The target is a DUF4031 domain-containing protein from Actinomycetes, possibly just one domain of the full protein. The site centers on a helical stretch running from a glutamate past a histidine to several alanines, followed by a proline and an arginine, with the N-terminal methionine nearby.

Target: MTLYIDPPNWPGHGRMWSHLVSDVSFEELHAGAAAIGCPPRAFDGDHYDIPAERYADAVAAGAVEVGSKELVQRLTAAGLRRPKGRPRA

Starting nanobody (VHH): EVQLQESGGGLVQAGGSLRLSCAASGSSISNYYVGWYRQAPGKQREVVAVITPSGLAFYVDSVKGRFTISRDNAKNTVYLQMNSLKPEDTAVYYCNVIDIERREFSEWGKGTLVTVSS

Folding the sequences together gives this model.
């Protein structure tokens, strides 16, 4: 499992957030996020929202720290990029 | 819709082994992510292991090398083989389906108690 996470620099709901992604598959992402302790509701299209308090846990579990631009580049290159609000068929 | 029942818990000495079963009914479990979780007294429920529909297994560090999650889709059952048990493994163990489309867990069962004596 190789998941990627950006630093918790994103404000929201009175907290700071990171994004956890896979550059391989959503199967890897869902299983890896669950093994880190992410709740299913944290999934948002192509990533999991990780609160700053759990960032260290994700890195300790093996998530690779990258910048937000690289995170999007990896998603796009893998064909996993799902911009927010994309309608389902 | 999917109903899960945990079994296989018991009292065991440190260093011993147990195999937990998570029997599903109501629908096939073959396309689901299934996790084993545990809750010790006074603590939050925590993830132990997750198995994917394709059979890939993921573990938290505290159980790697000692616990094995597996699935038998023909029996509609997921297992947790627990070897080299430690007193710290004492907890009520639960299995649960992770419903990706609804972004929620299935309903939690009663669990199965594992007690590891020193």

Residues are numbered sequentially along each chain, not by an antibody scheme. All structures and outcomes here are computed, with changes in binding judged by how a structure prediction model scores the interface rather than by experiment.

At the start, the nanobody's Y33 in CDR1 lies against target E27, H30 and A31. In CDR2, T52 and S54 hydrogen-bond to target E27, while V50 and F58, together with framework V47, cover the target's alanines and M1. CDR3 puts I100 against target H30 and gathers I98, R103 and F105 around target P40. Every mutation below is in the nanobody, and each variant is compared with the working design, meaning the best one so far.

The first variant combines Y33I and R103Y, and the modelled interaction gets weaker. No reliable pose emerges, so only the old contacts can guide us. Isoleucine lacks the broad ring that Y33 lays on the target helix, and tyrosine is a poor mimic of R103, which hydrogen-bonds to the backbone of target R41 and F43. Either change could be responsible.

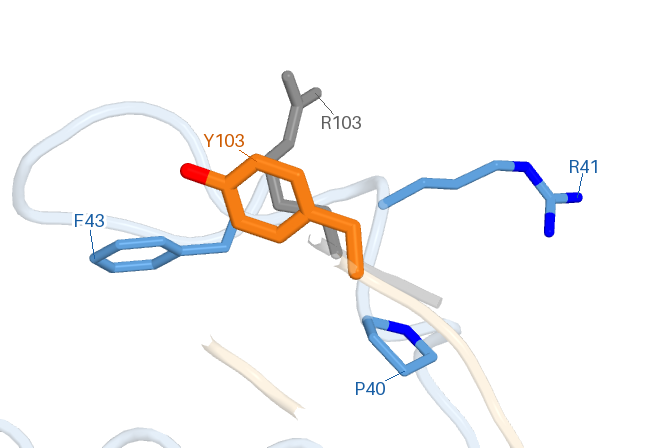
R103Y beside target P40, R41 and F43, with the old side chain in gray, the new one in orange and target residues in blue. Only one of the repeated predictions is pictured each time, with dashes for its possible hydrogen bonds; the text goes by what most predictions agree on, which may be fewer bonds.

For P53Q with R103H, the predicted effect is negative, and the model cannot place the nanobody with confidence. P53 only grazes target E27, but a proline may help hold CDR2 in shape. Histidine is shorter than arginine and mostly uncharged, so it may fail to reach the target backbone around F43.

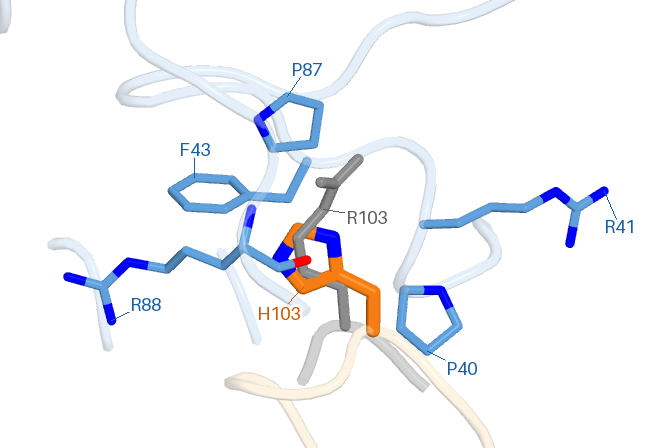
R103H with target P40, R41, F43, P87 and R88.

Y33K plus F58I is predicted to destabilize the complex. Two aromatic rings go at once, one from target E27, H30 and A31, the other from target M1 and A31. Lysine could in principle pair with the glutamate, but there is no trustworthy pose to support that idea.

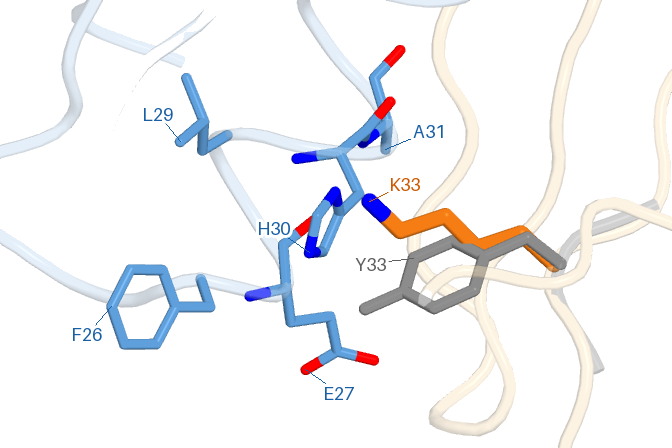
Y33K near target F26, E27, H30 and A31, with the variant laid onto the earlier design's pose.

Pairing Y33E with P53R gives a variant that is inferior by the score. Its binding mode is uncertain. A glutamate at 33 would give up ring packing and bring a negative charge near target E27. Any attraction between that same target residue and the new arginine at 53 is apparently not enough to compensate.

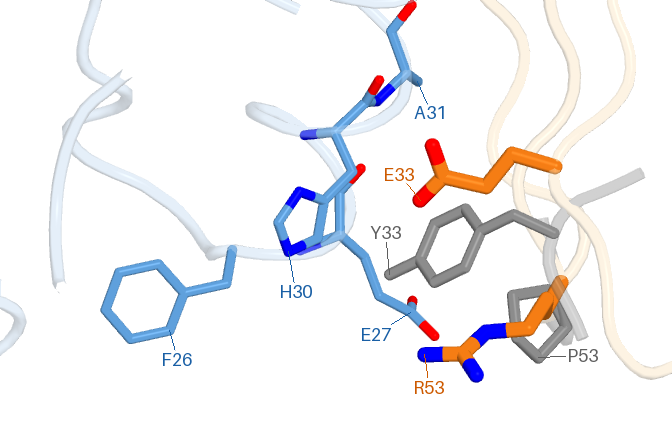
Y33E and P53R with target F26, E27, H30 and A31.

With Y33R and F105W, the modelled interaction weakens and the pose becomes unreliable. Arginine puts a flexible, charged chain where tyrosine covers the target helix, and tryptophan enlarges the ring resting on target P40. Lost packing and crowding are both plausible, and this pair cannot distinguish them.

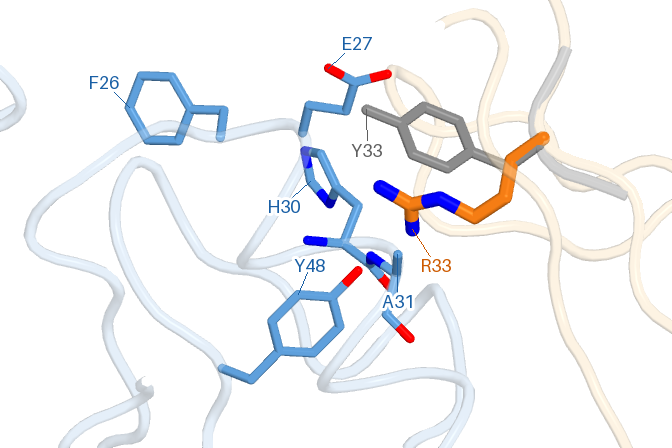
Y33R among target F26, E27, H30, A31 and Y48, with the variant superimposed on the earlier design's pose.

Next come T52Y and E104V, whose predicted effect is negative. The model finds no convincing arrangement. E104 in CDR3 has only marginal contact with target P40, whereas T52 both packs against and hydrogen-bonds to target E27. Tyrosine carries its hydroxyl much farther from the backbone, so I suspect position 52, though it is not tested alone.

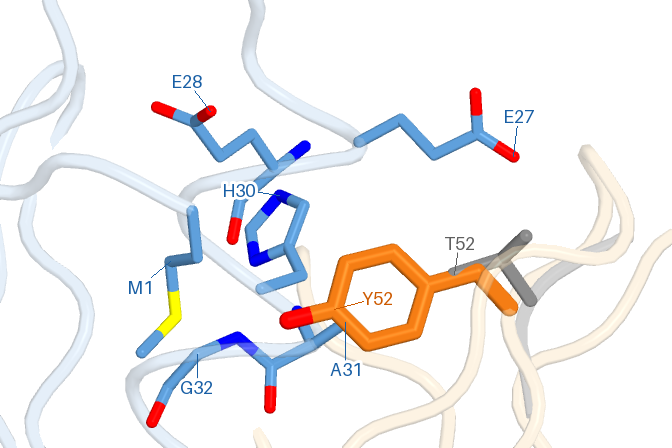
T52Y near target M1, E27, E28, H30 and A31, with the variant laid onto the earlier design's pose.

S54D, on its own, is predicted to destabilize the complex. S54 hydrogen-bonds to target E27 through both its backbone and its side chain. Aspartate replaces a hydroxyl donor with a carboxylate that would face another carboxylate. No dependable pose remains to inspect, but a lost hydrogen bond plus charge repulsion is a natural explanation.

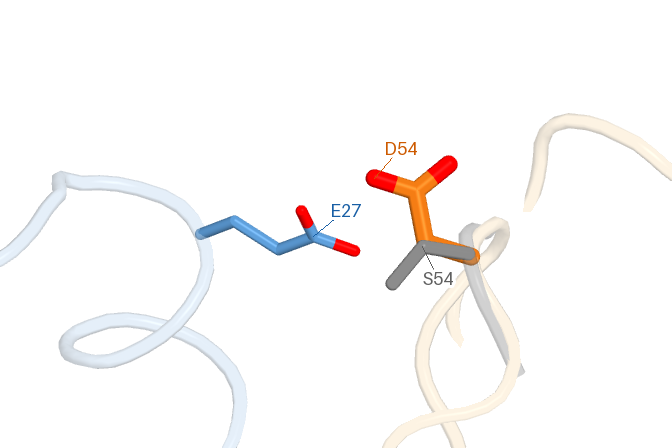
S54D next to target E27.

T52S together with R103K makes the modelled interaction stronger, and this becomes the working design. Serine keeps the packing and hydrogen bond to target E27 with one methyl group fewer. Lysine still lies against target P40 and bonds to the backbone of F43, but now packs on R41 instead of hydrogen-bonding to it.

Elsewhere, the nanobody's P53 settles against target E27 and F58 gains target A35, while V47 loses target A34. This suggests that slimmer side chains with the same basic chemistry let the nanobody seat a little differently. Neither mutation can take the credit alone.

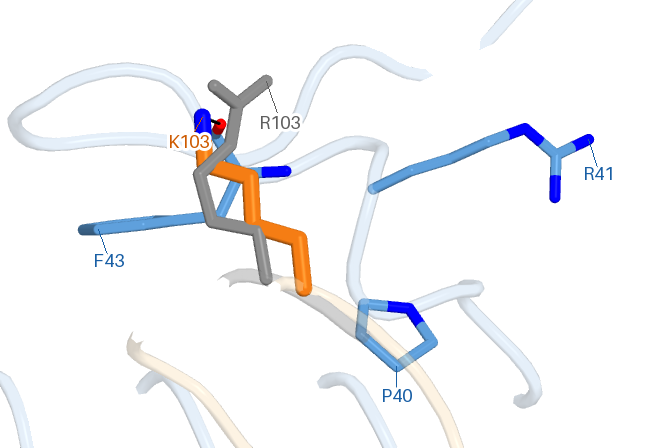
R103K with target P40, R41 and F43.

On that background, V50L with K103Q is far inferior by the score, and its pose is unresolved. V50 sits against target A31, A34 and A35, whose short side chains let the helix come close, perhaps too close for leucine. Glutamine can still donate hydrogen bonds, but lacks lysine's charge and some of its reach toward the target's F43 backbone.

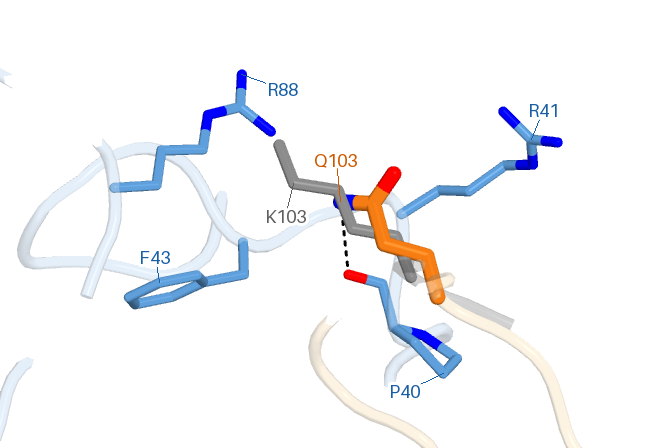
K103Q with target P40, R41, F43 and R88.

Combining Y33R with I100L has a large negative predicted effect. The model no longer settles on a binding mode. Y33 and I100 both touch target H30, so changing the two together may undo the packing around that histidine, even though leucine differs from isoleucine only in its branching.

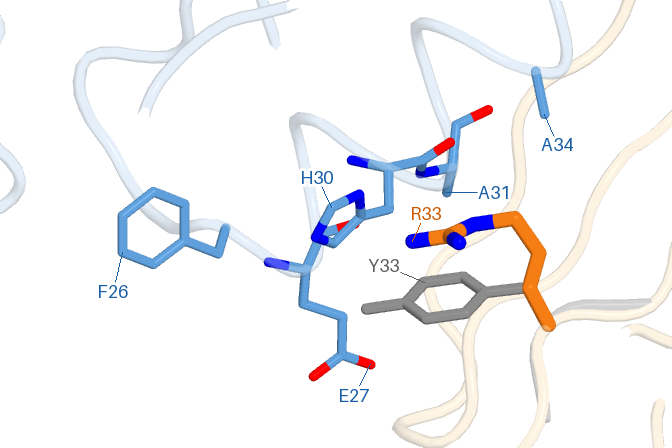
Y33R near target F26, E27, H30, A31 and A34, with the variant overlaid on the earlier design's pose.

The modelled interaction gets weaker with Y33N and G55L. Here there is a pose to read: asparagine keeps the contact with target A31 but loses E27 and H30. At 55, glycine's faint contact with target E27 gives way to a leucine with no consistent partner. The shrunken footprint at 33 is the likelier cause, although leucine could also strain CDR2.

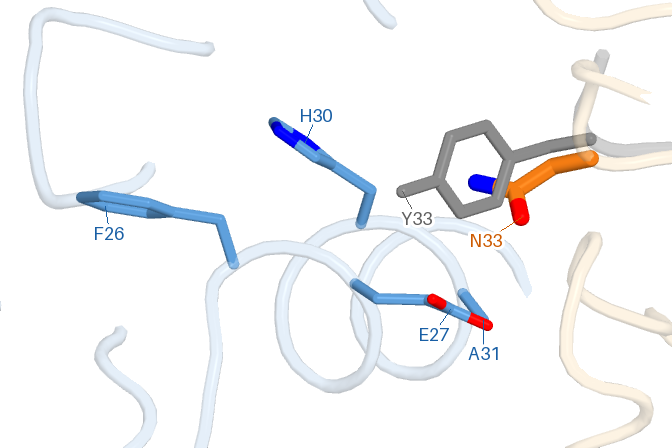
Y33N with target F26, E27, H30 and A31.

Y33R paired with V50K is predicted to destabilize the complex severely, and the nanobody's placement is uncertain. Both positions normally touch target A31, and V50 also covers A34 and A35. Those alanines offer only methyl groups, so two long, positive side chains would probably be costly to bury there.

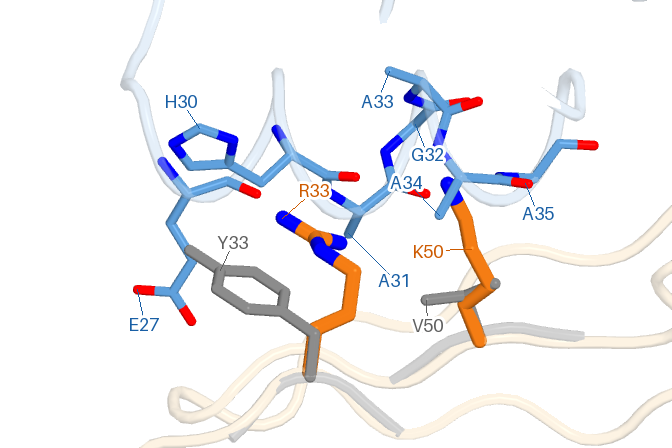
Y33R and V50K along the target helix from E27 to A35, with the variant laid onto the earlier design's pose.

The single mutation F105Y is superior by the score and joins the working design. Tyrosine rests on target P40 just as phenylalanine does, preserving a common and favorable pairing of aromatic ring and proline. The added hydroxyl may suit a partly exposed position, but it has no identified hydrogen bond to the target, so the contacts do not explain the gain.

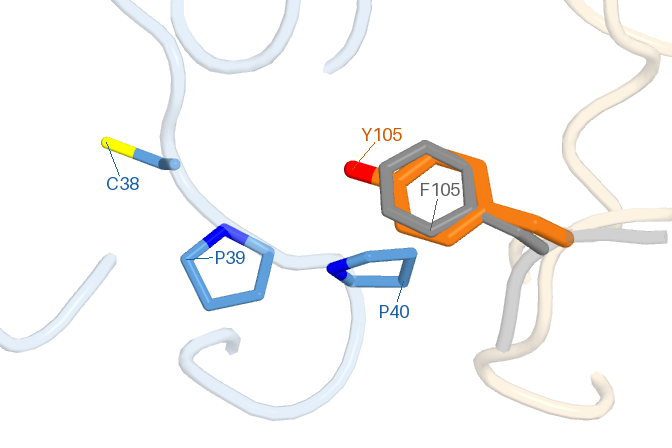
F105Y beside target C38, P39 and P40.

S28T in CDR1 with S106G in CDR3 has a positive predicted effect, and both are carried forward. Neither position makes a lasting contact with the target, before or after. An indirect influence on loop shape or flexibility is possible, but the interface offers no explanation, and the two contributions cannot be separated.

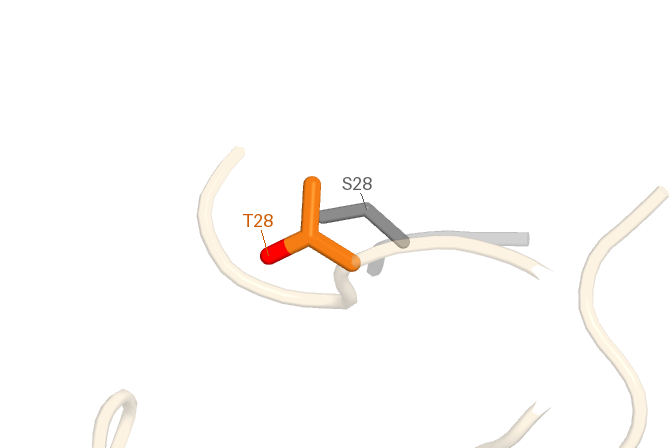
S28T, with no target residue close enough to be drawn.

G55N leaves the modelled interaction essentially unchanged, so the working design keeps its glycine. Both residues merely brush target E27. Asparagine often adopts the backbone angles that glycine takes in turns, which may be why it is tolerated while adding nothing.

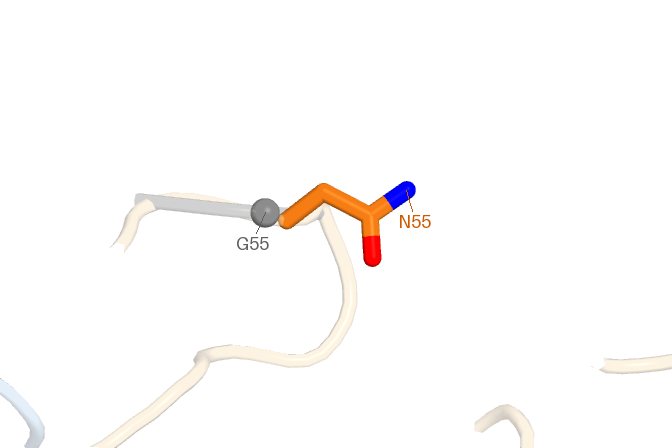
G55N, with no target residue near enough to be shown.

With Y33W and Y105V, the modelled interaction becomes much weaker and no credible pose is found. Tryptophan keeps position 33 aromatic, but may be too bulky for the spot against target E27, H30 and A31. Valine, meanwhile, removes the ring from target P40. Because of that second change, we cannot tell whether tryptophan alone would be tolerated.

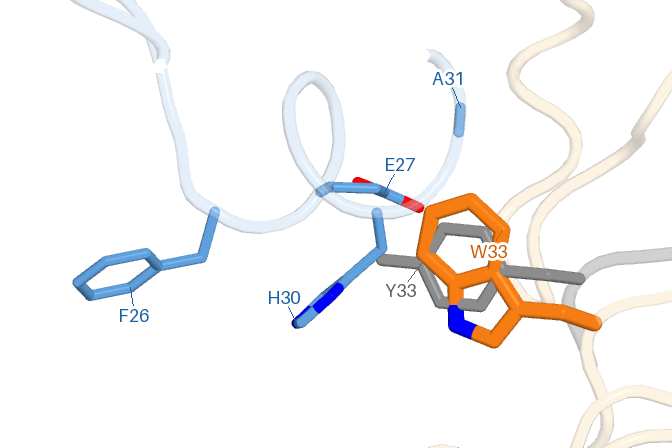
Y33W with target F26, E27, H30 and A31.

G55T plus L56Y, both in CDR2, is predicted to destabilize the complex substantially. L56 lies against target M1, E27 and E28, and tyrosine keeps the first two but loses E28. Threonine, like glycine, hardly meets target E27. One lost contact is little to explain so large a drop, and the branched threonine may also fit the turn poorly, unlike glycine or asparagine.

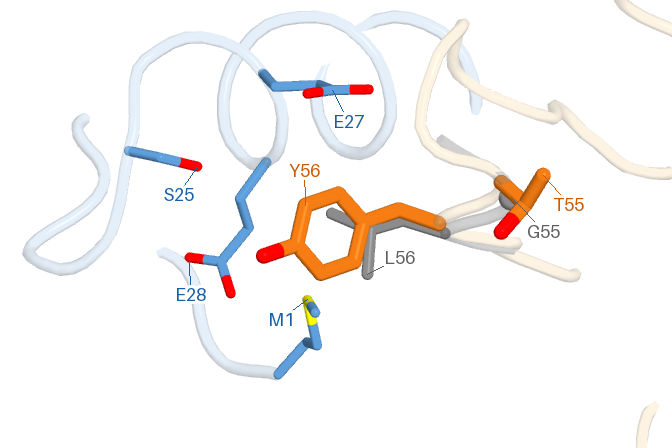
L56Y and G55T with target M1, S25, E27 and E28.

For I100V with E104W, the predicted effect is strongly negative. Valine still packs against target H30, and tryptophan only skims target P40, as glutamate does. The contacts therefore do not account for the result. Thinner coverage of the histidine, or a bulky ring disturbing CDR3, are only guesses.

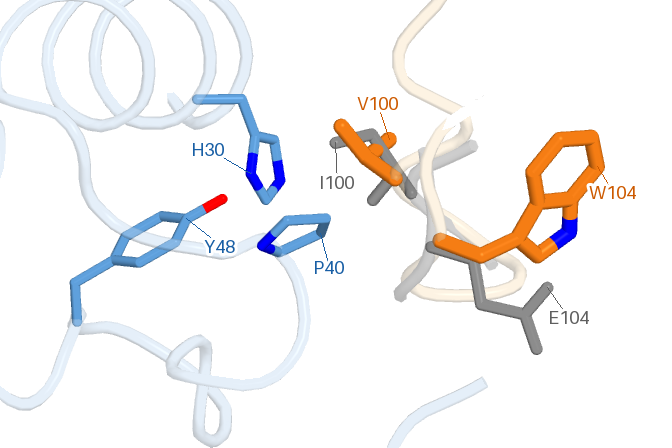
I100V and E104W with target H30, P40 and Y48.

The best design overall carries S28T, T52S, R103K, F105Y and S106G. It is far superior to the start by the score, and its interface is predicted with confidence.

Final nanobody: EVQLQESGGGLVQAGGSLRLSCAASGSTISNYYVGWYRQAPGKQREVVAVISPSGLAFYVDSVKGRFTISRDNAKNTVYLQMNSLKPEDTAVYYCNVIDIERKEYGEWGKGTLVTVSS

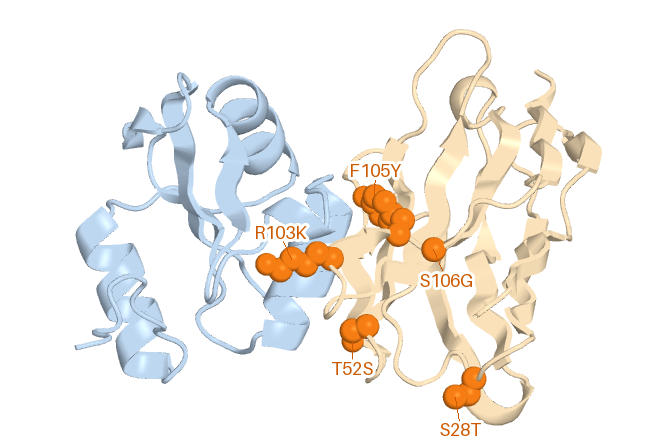
The final complex, with the target in pale blue, the nanobody in pale orange and side chains that differ from the start as orange spheres.

So what does this target want? At its E27, the predictions favor small hydroxyl donors, supplied by the nanobody's S52 and S54, with P53 and L56 packing alongside. Along the target helix from H30 to A35, they favor close, uncharged packing: Y33 across E27, H30 and A31, I100 on H30, V47 and V50 on the alanines, and F58 spanning from M1 to A35. Around target P40, they favor I98, an aromatic ring at 105 (tyrosine over phenylalanine), and a long positive side chain at 103 that can reach the F43 backbone, with lysine in the best design.

The clearest thing to avoid is an acidic residue at 54, facing target E27. The predictions also argue against added bulk at 52, larger or charged residues at 50, and giving up the charge at 103 or the ring at 105. Every variant that replaces Y33 scores worse, too. Those latter warnings all come from paired mutations, so treat them as patterns rather than verdicts on individual residues.